Designing a minibinder against integrase

This site on integrase poses a mixed chemical problem. Its helices expose aliphatic and aromatic side chains among many arginines and lysines and a few aspartates, so a binder has to cover greasy surface without stranding the charges beside it.

The target sequence, possibly a single domain, is: MGRKPTRNKNLPPGMRARHRGKVTYYYYDHGGKPRREEPLGTDFVLAVRRWSEIEQTELPKALAPTINDAFAAYIRDVLPGKAQSSQQANLVQIGLLKKFFDGAPLEEIEPMHVKQYMHWRHKKAIEWYESKKRPAPPNAGRVRANRDIEVLSHMFNFAREIGMTKAANPCLGIKKYSESGRDVYVEDDLFRKVYDHADQPTRDAMDLAYLTGQRPQDTLLHDERDIRDNFLHIDQGKTGKKLRMEVTGELMAVINRIRARKAEYKIVSTALVVNEKGERMTLDTLQRRFRDARRKAGVRDNEFQFRDLRAKAGTDKTDSTGDIRQAQRQLGHTSVTMTEHYVRNRRGDKVKPTK

The starting binder, of 90 residues, is: MVKDKEKKFILDTEIGELTVHLEIKDDILHLKIKVGGSIVGTIELPLGNVFDPGEYKPMNDLLQLLFDDEDITFENSRIIKEKIKELLNE

A model of the two together, with the target as the first chain:
Amino acid sequence: MGRKPTRNKNLPPGMRARHRGKVTYYYYDHGGKPRREEPLGTDFVLAVRRWSEIEQTELPKALAPTINDAFAAYIRDVLPGKAQSSQQANLVQIGLLKKFFDGAPLEEIEPMHVKQYMHWRHKKAIEWYESKKRPAPPNAGRVRANRDIEVLSHMFNFAREIGMTKAANPCLGIKKYSESGRDVYVEDDLFRKVYDHADQPTRDAMDLAYLTGQRPQDTLLHDERDIRDNFLHIDQGKTGKKLRMEVTGELMAVINRIRARKAEYKIVSTALVVNEKGERMTLDTLQRRFRDARRKAGVRDNEFQFRDLRAKAGTDKTDSTGDIRQAQRQLGHTSVTMTEHYVRNRRGDKVKPTK
Amino acid sequence: MVKDKEKKFILDTEIGELTVHLEIKDDILHLKIKVGGSIVGTIELPLGNVFDPGEYKPMNDLLQLLFDDEDITFENSRIIKEKIKELLNE
């Protein structure tokens, strides 16, 4: 059974509180005739810190600011200045940190406890995969632990800046995990294995996601009405960023393939990625069908996720090689209805490592 | 008009238990996800839009922050959507 906060918190000796409507004002009582009171402000935690400075004493343990107090101030005063996606990510991280540290006083959090948190994150991730009888990534939870510690560190620095604590930042000098997390580059042969087991709508989604470098959700929203003046107009939902992608080369070929199939089956939808009924493919259906294709190909979940196509596109664009991309275009173009006579020649061309 | 309703359930995840709170109020579905007692994400949808694929993007983005595995993200997204359907049909 937890205690509720009360208006009449136990005050340190010599501190007074005056309640004025919804606001409480704190004072240090210097005594004397007439009595002299020094204002300590309206924030109880800061008032206790200021009280301790006047008393030239360490804070009583029961009144010491906790990690919950510090994160409450951080959420109120720091988080609103961050991008919306960062705010959301930080709230998840803060929730986990508060769960592990369970209201610990800031001054009691030491570097060894930060290391213990990092091990806890990794261990919990591994245990969860094992409980689901799924192979755990070797680095399960480790990259996230690093990101959580960055938030913890930033909060500690903030707490010091506002005078909530004088304790050293326990995150300084902590060796983070090596970050080999989702640094997966999907090789062309792995892409081909999954592609060859995918149905045609899923292949369309894979081709479009790779060629445009867009997230799965945005890829599924591509529409013929967004193709104007030979450009595919893209409005990235997560960032609100707008871009225009020229419809040439492989992208044009994929779009023409889709249009031809829609015309053959008399599909009236303007969506680019459509199911067999001619309806816009949903994210849930795409993920299920991609998973099925990956499973049939004998490819493990951690080797190739649909979102990796965006990273592959970025890497391949940076490397500026045509050989691997040309092989992919030929394989994608010939996998449905075409006769392959010169696959050997295209594979025999100079193939550079992607990296 | 749909009566005010709510449902809470727990997702067992690789980072521990997520608490999901679904609430229908004034024909708006409110979805709140909590970690360690803190609300980490909220989604508000008019009831006519709850199965539009684009309307779940904020939820999918949040789940992708939690999981590296797309299959796990998909499965948890599906569970939440099924709970929403159950609530709407009560």

All structures and binding effects here are predictions, not experimental measurements. Each mutant is built on and compared with the parent sequence, meaning the best binder so far.

Would glutamate 70 to phenylalanine and phenylalanine 74 to tyrosine change binding? Both sit in the binder's second helix, where Glu70 hydrogen-bonds to the backbone of target Arg307 and Phe74 rests against target Asp284, Gln287, Arg288 and Arg291. Yes, predicted binding is weaker. No reliable pose emerges, but phenylalanine cannot supply the glutamate's hydrogen bond, which may contribute.

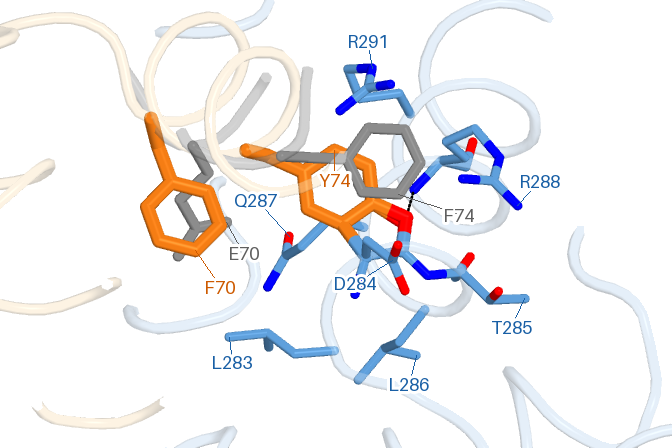
Phenylalanine 74 to tyrosine and glutamate 70 to phenylalanine near target Gln287 and Arg291, with old side chains gray, new ones orange and target residues blue. In every panel, a dashed line is a polar contact in that particular model; the discussion ignores those that don't recur across predictions.

Is the binder improved by glutamate 14 to proline, asparagine 60 to tyrosine and arginine 78 to glutamine? Loop residue Glu14 lies against target Trp128, while the other two, in the first and second helices, have no lasting contact. It appears so, by a large predicted margin, and this becomes the parent sequence. Pro14 stays against Trp128, Tyr60 reaches target Leu283, and Gln78 hydrogen-bonds to target Arg288. Binder Asp12 and Asp71 gain salt bridges to target Lys132 and Arg291, respectively, while binder Asp69 loses its bridge to target Arg134. Better nonpolar coverage may help, though no edit can be credited alone.

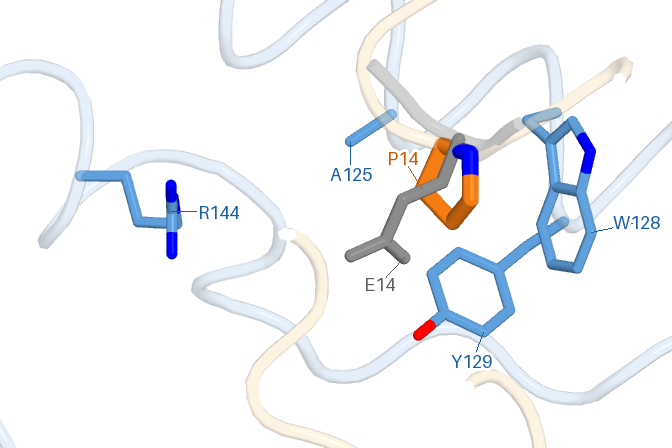
Glutamate 14 to proline beside target Ala125, Trp128 and Tyr129.

What are aspartate 12 to tyrosine, glutamate 70 to histidine and glutamine 78 to histidine likely to do? Asp12, on the first strand, engages target Trp128 and Lys132, Glu70 bonds to the backbone of target Phe306 and Arg307, and Gln78 to target Arg288. They are predicted to diminish binding greatly. The mutant cannot be placed with confidence; removing carboxylates that had partners is a plausible cause.

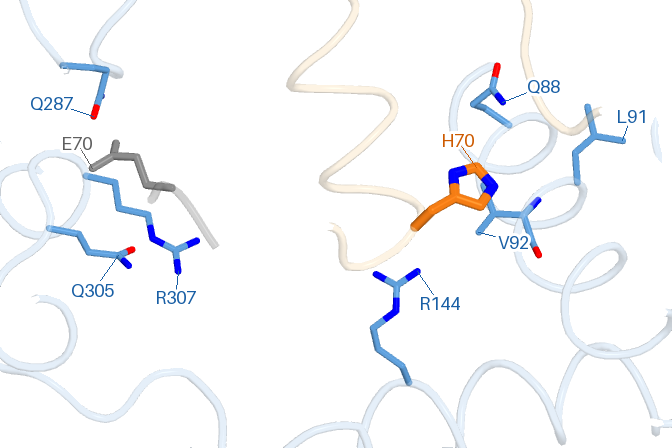
Glutamate 70 to histidine, laid onto the parent's pose, near target Gln305 and Arg307.

Would asparagine 49 to proline and leucine 65 to lysine make a difference? Asn49 is a loop residue without a steady partner, and Leu65, in the first helix, nestles against target Gln88 and Ala89. Yes, modelled binding is much weaker. Pro49 finds no partner either. Lys65 keeps a backbone hydrogen bond to target Arg144 but loses the packing, and hydrogen bonds from binder Ser38 and Val40 to target Lys98 and Gln88 disappear. The leucine may help seat the neighboring strand, although the proline could also be responsible.

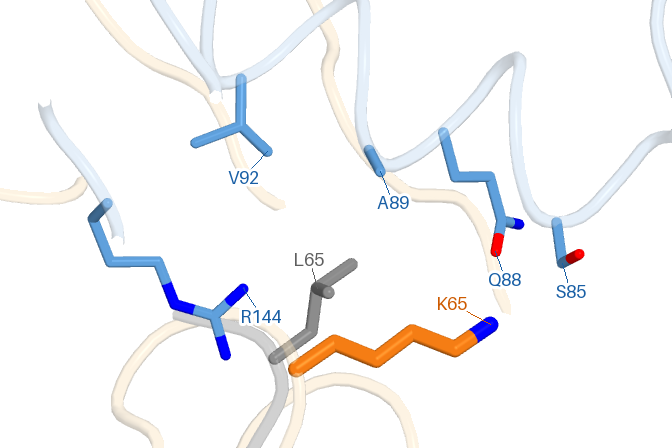
Leucine 65 to lysine among target Gln88, Ala89 and Arg144.

Do the loop edits proline 14 to glutamine, isoleucine 15 to methionine and aspartate 69 to leucine improve the binder? Pro14 meets target Trp128, Ile15 grazes target Leu96 and Arg121, and Asp69 hydrogen-bonds to target Gln305. It appears not; predicted binding worsens sharply. The pose is uncertain, but giving up a rigid ring against tryptophan and a polar contact could both be costly.

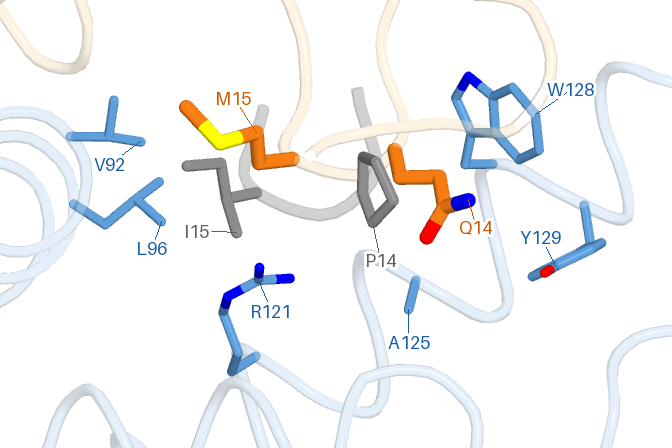
Proline 14 to glutamine and isoleucine 15 to methionine near target Leu96 and Trp128.

What is the likely effect of valine 35 to threonine and leucine 66 to alanine? Val35, on the third strand, covers target Gly95 and Leu96, and Leu66, in the first helix, covers target Val92. Binding is expected to fall steeply, and no dependable pose results. Adding a hydroxyl and shortening a side chain probably leave this greasy stretch of helix poorly matched.

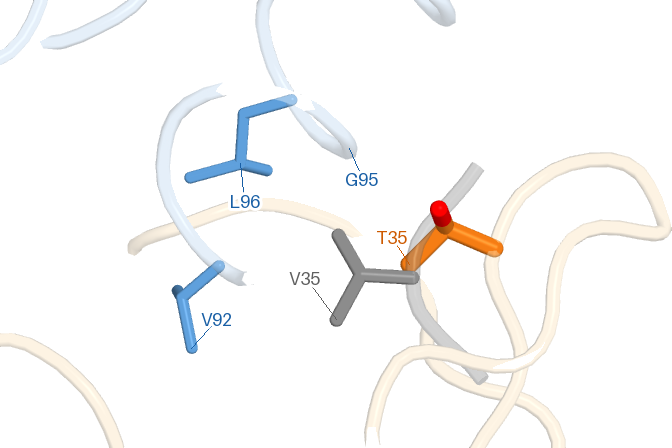
Valine 35 to threonine, laid onto the parent's pose, by target Val92, Gly95 and Leu96.

Would binding differ after tyrosine 60 to phenylalanine, leucine 66 to methionine and glutamate 70 to phenylalanine? Their target partners are, respectively, Leu283, Val92 and the stretch from Gln305 to Arg307. Yes, it is predicted to be far weaker, with the new contacts unresolved. As in the earlier mutants lacking Glu70, the loss of its bonds to the target backbone is a suspect, but the other edits may share the blame.

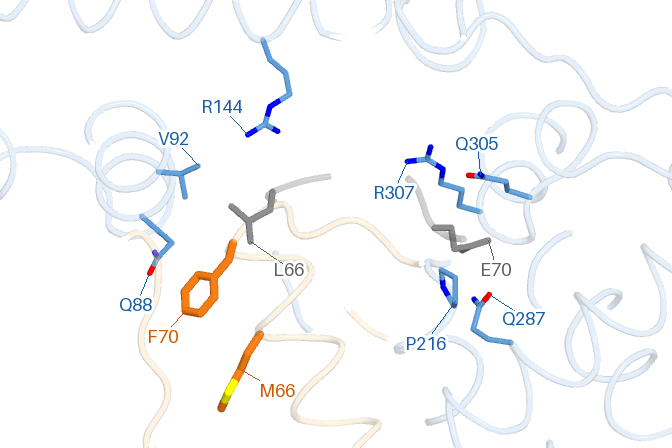
Glutamate 70 to phenylalanine and leucine 66 to methionine, laid onto the parent's pose, near target Val92 and Arg307.

Is the design helped by proline 14 to leucine, serine 38 to aspartate and glutamine 78 to aspartate? Pro14 touches target Trp128, while Ser38, on the fourth strand, and Gln78 hydrogen-bond to target Lys98 and Arg288. Apparently not; computed binding is much worse, with no trustworthy pose. Placing acids near basic residues seems not to be enough, at least when the proline goes too.

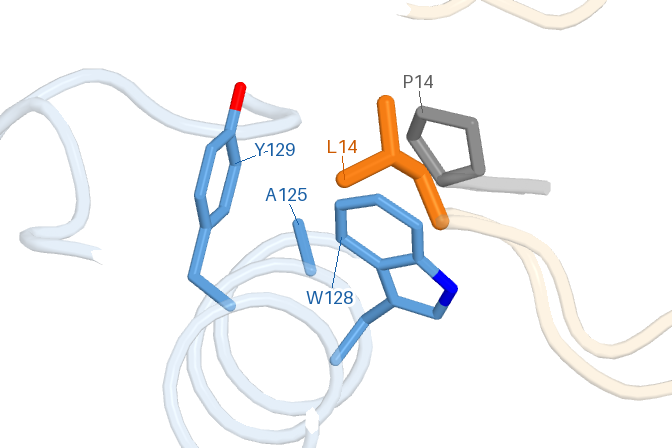
Proline 14 to leucine beside target Ala125, Trp128 and Tyr129.

What might glycine 36 to lysine, aspartate 71 to glutamate and phenylalanine 74 to glutamate do? Loop residue Gly36 brushes target Lys99, Asp71 in the second helix pairs with target Arg291 and Arg294, and Phe74 lies along that same target helix. They are predicted to weaken binding greatly. Without a settled pose the cause is conjecture: aromatic packing is lost, and like charges may approach target Lys99 and Asp284.

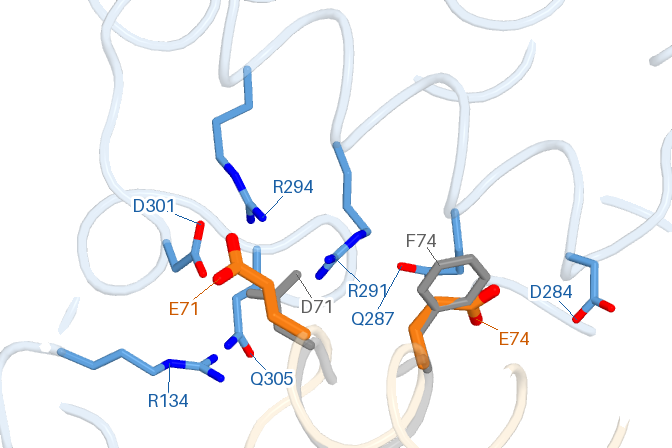
Aspartate 71 to glutamate and phenylalanine 74 to glutamate, laid onto the parent's pose, near target Asp284, Arg291 and Arg294.

Would aspartate 61 to leucine and leucine 62 to serine alter binding? In the first helix, Asp61 skims target Gln217 and Leu62 leans on target Gln88. Yes, predicted binding drops a long way. Leu61 only just reaches target Leu283, Ser62 holds no contact, and the binder shifts, parting its Ser38 from target Lys98 and its Phe74 from target Asp284. This suggests that a leucine next door cannot stand in for Leu62.

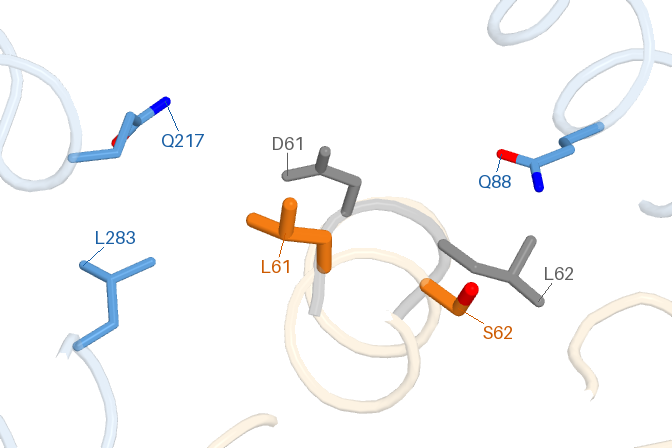
Leucine 62 to serine and aspartate 61 to leucine with target Gln88, Gln217 and Leu283.

Is the binder better for glutamate 17 to aspartate, glycine 36 to proline and glycine 37 to aspartate? Glu17, on the second strand, and Gly36 lightly touch target Lys99, while Gly37 has no regular partner. It appears not; modelled binding is far worse and the pose is unclear. Such faint contacts do not explain this, though the loop may need backbone angles that favor glycine.

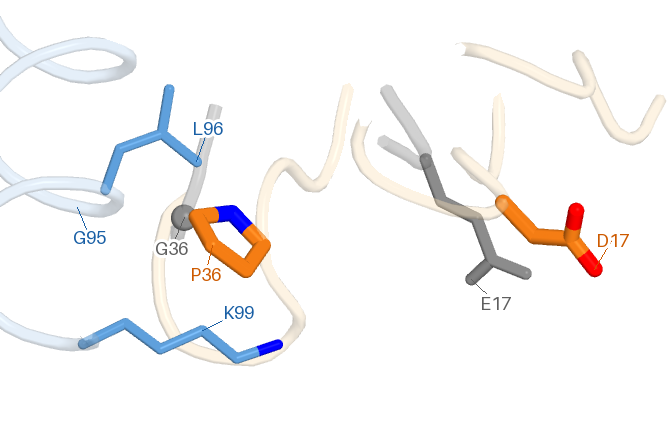
Glycine 36 to proline and glutamate 17 to aspartate near target Gly95, Leu96 and Lys99.

What are glycine 16 to alanine, aspartate 61 to asparagine and aspartate 68 to histidine likely to do? Loop residue Gly16 has no steady contact, Asp61 grazes target Gln217, and Asp68, between the helices, forms a salt bridge with target Arg307. A large loss of binding is predicted, without a credible pose. Removing negative charge from a face that meets arginines may be the reason.

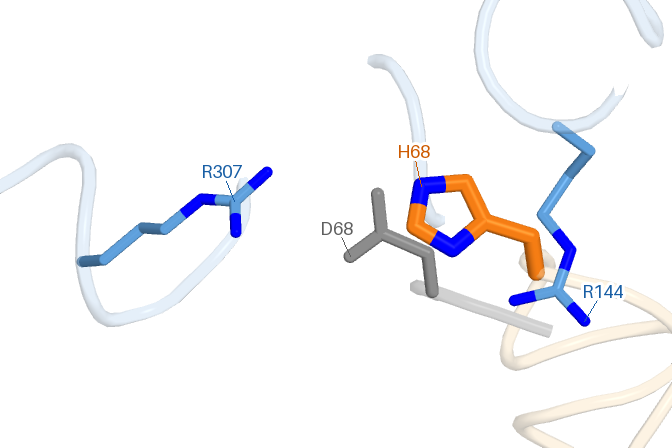
Aspartate 68 to histidine with target Arg144 and Arg307.

Would glutamine 64 to glutamate and isoleucine 72 to valine leave binding any different? Gln64, in the first helix, brushes target Arg307, and Ile72, in the second, rests on target Trp128 and Tyr129. Yes, predicted binding is stronger, and both edits are kept. The Glu64 backbone hydrogen-bonds to target Arg144. Val72 retains Trp128, while target Tyr129 now meets binder Pro14 and hydrogen-bonds to binder Asp69. The smaller valine may let its neighbors settle, and the added acid may suit the basic surroundings, but the effects cannot be separated.

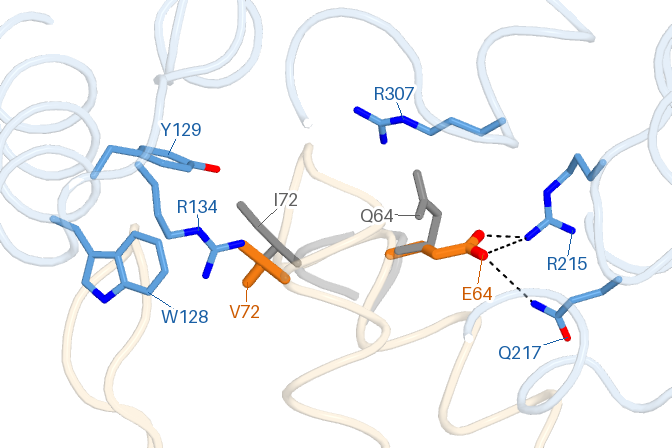
Isoleucine 72 to valine and glutamine 64 to glutamate with target Trp128, Tyr129 and Arg307.

That mutant is the best overall and is predicted to bind far better than the start. It carries Pro14, Tyr60, Glu64, Val72 and Gln78: MVKDKEKKFILDTPIGELTVHLEIKDDILHLKIKVGGSIVGTIELPLGNVFDPGEYKPMYDLLELLFDDEDVTFENSQIIKEKIKELLNE

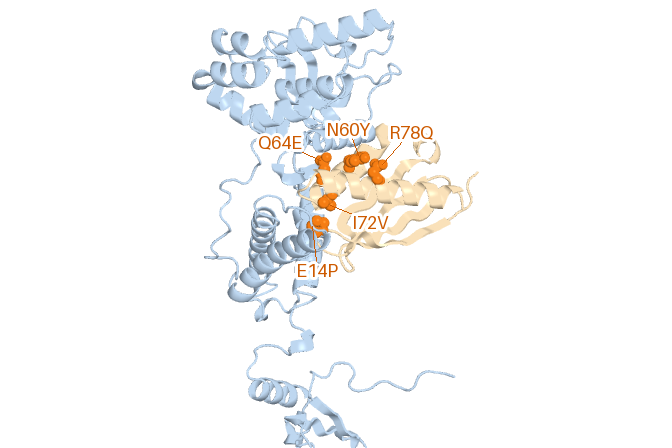
The final complex, with the target pale blue, the binder pale orange and side chains that differ from the start as orange spheres.

What does this target want from a binder? Because edits came in groups, each position's role is an inference. The predictions favor an acidic patch on the binder: Asp68 for target Arg144 and Arg307, Glu70 for the target backbone at Phe306 and Arg307, and Asp71 for target Arg291 and Arg294. They also favor nonpolar binder side chains at 35, 40, 62, 65 and 66 along the target helix bearing Val92, compact Pro14 and Val72 against target Trp128, aromatic Tyr60 and Phe74 on the target helix running from Leu283, and neutral, polar Gln78 nearby. They argue against replacing those acids with rings, shrinking the leucines or making them polar, and substituting Pro14 or the loop glycines.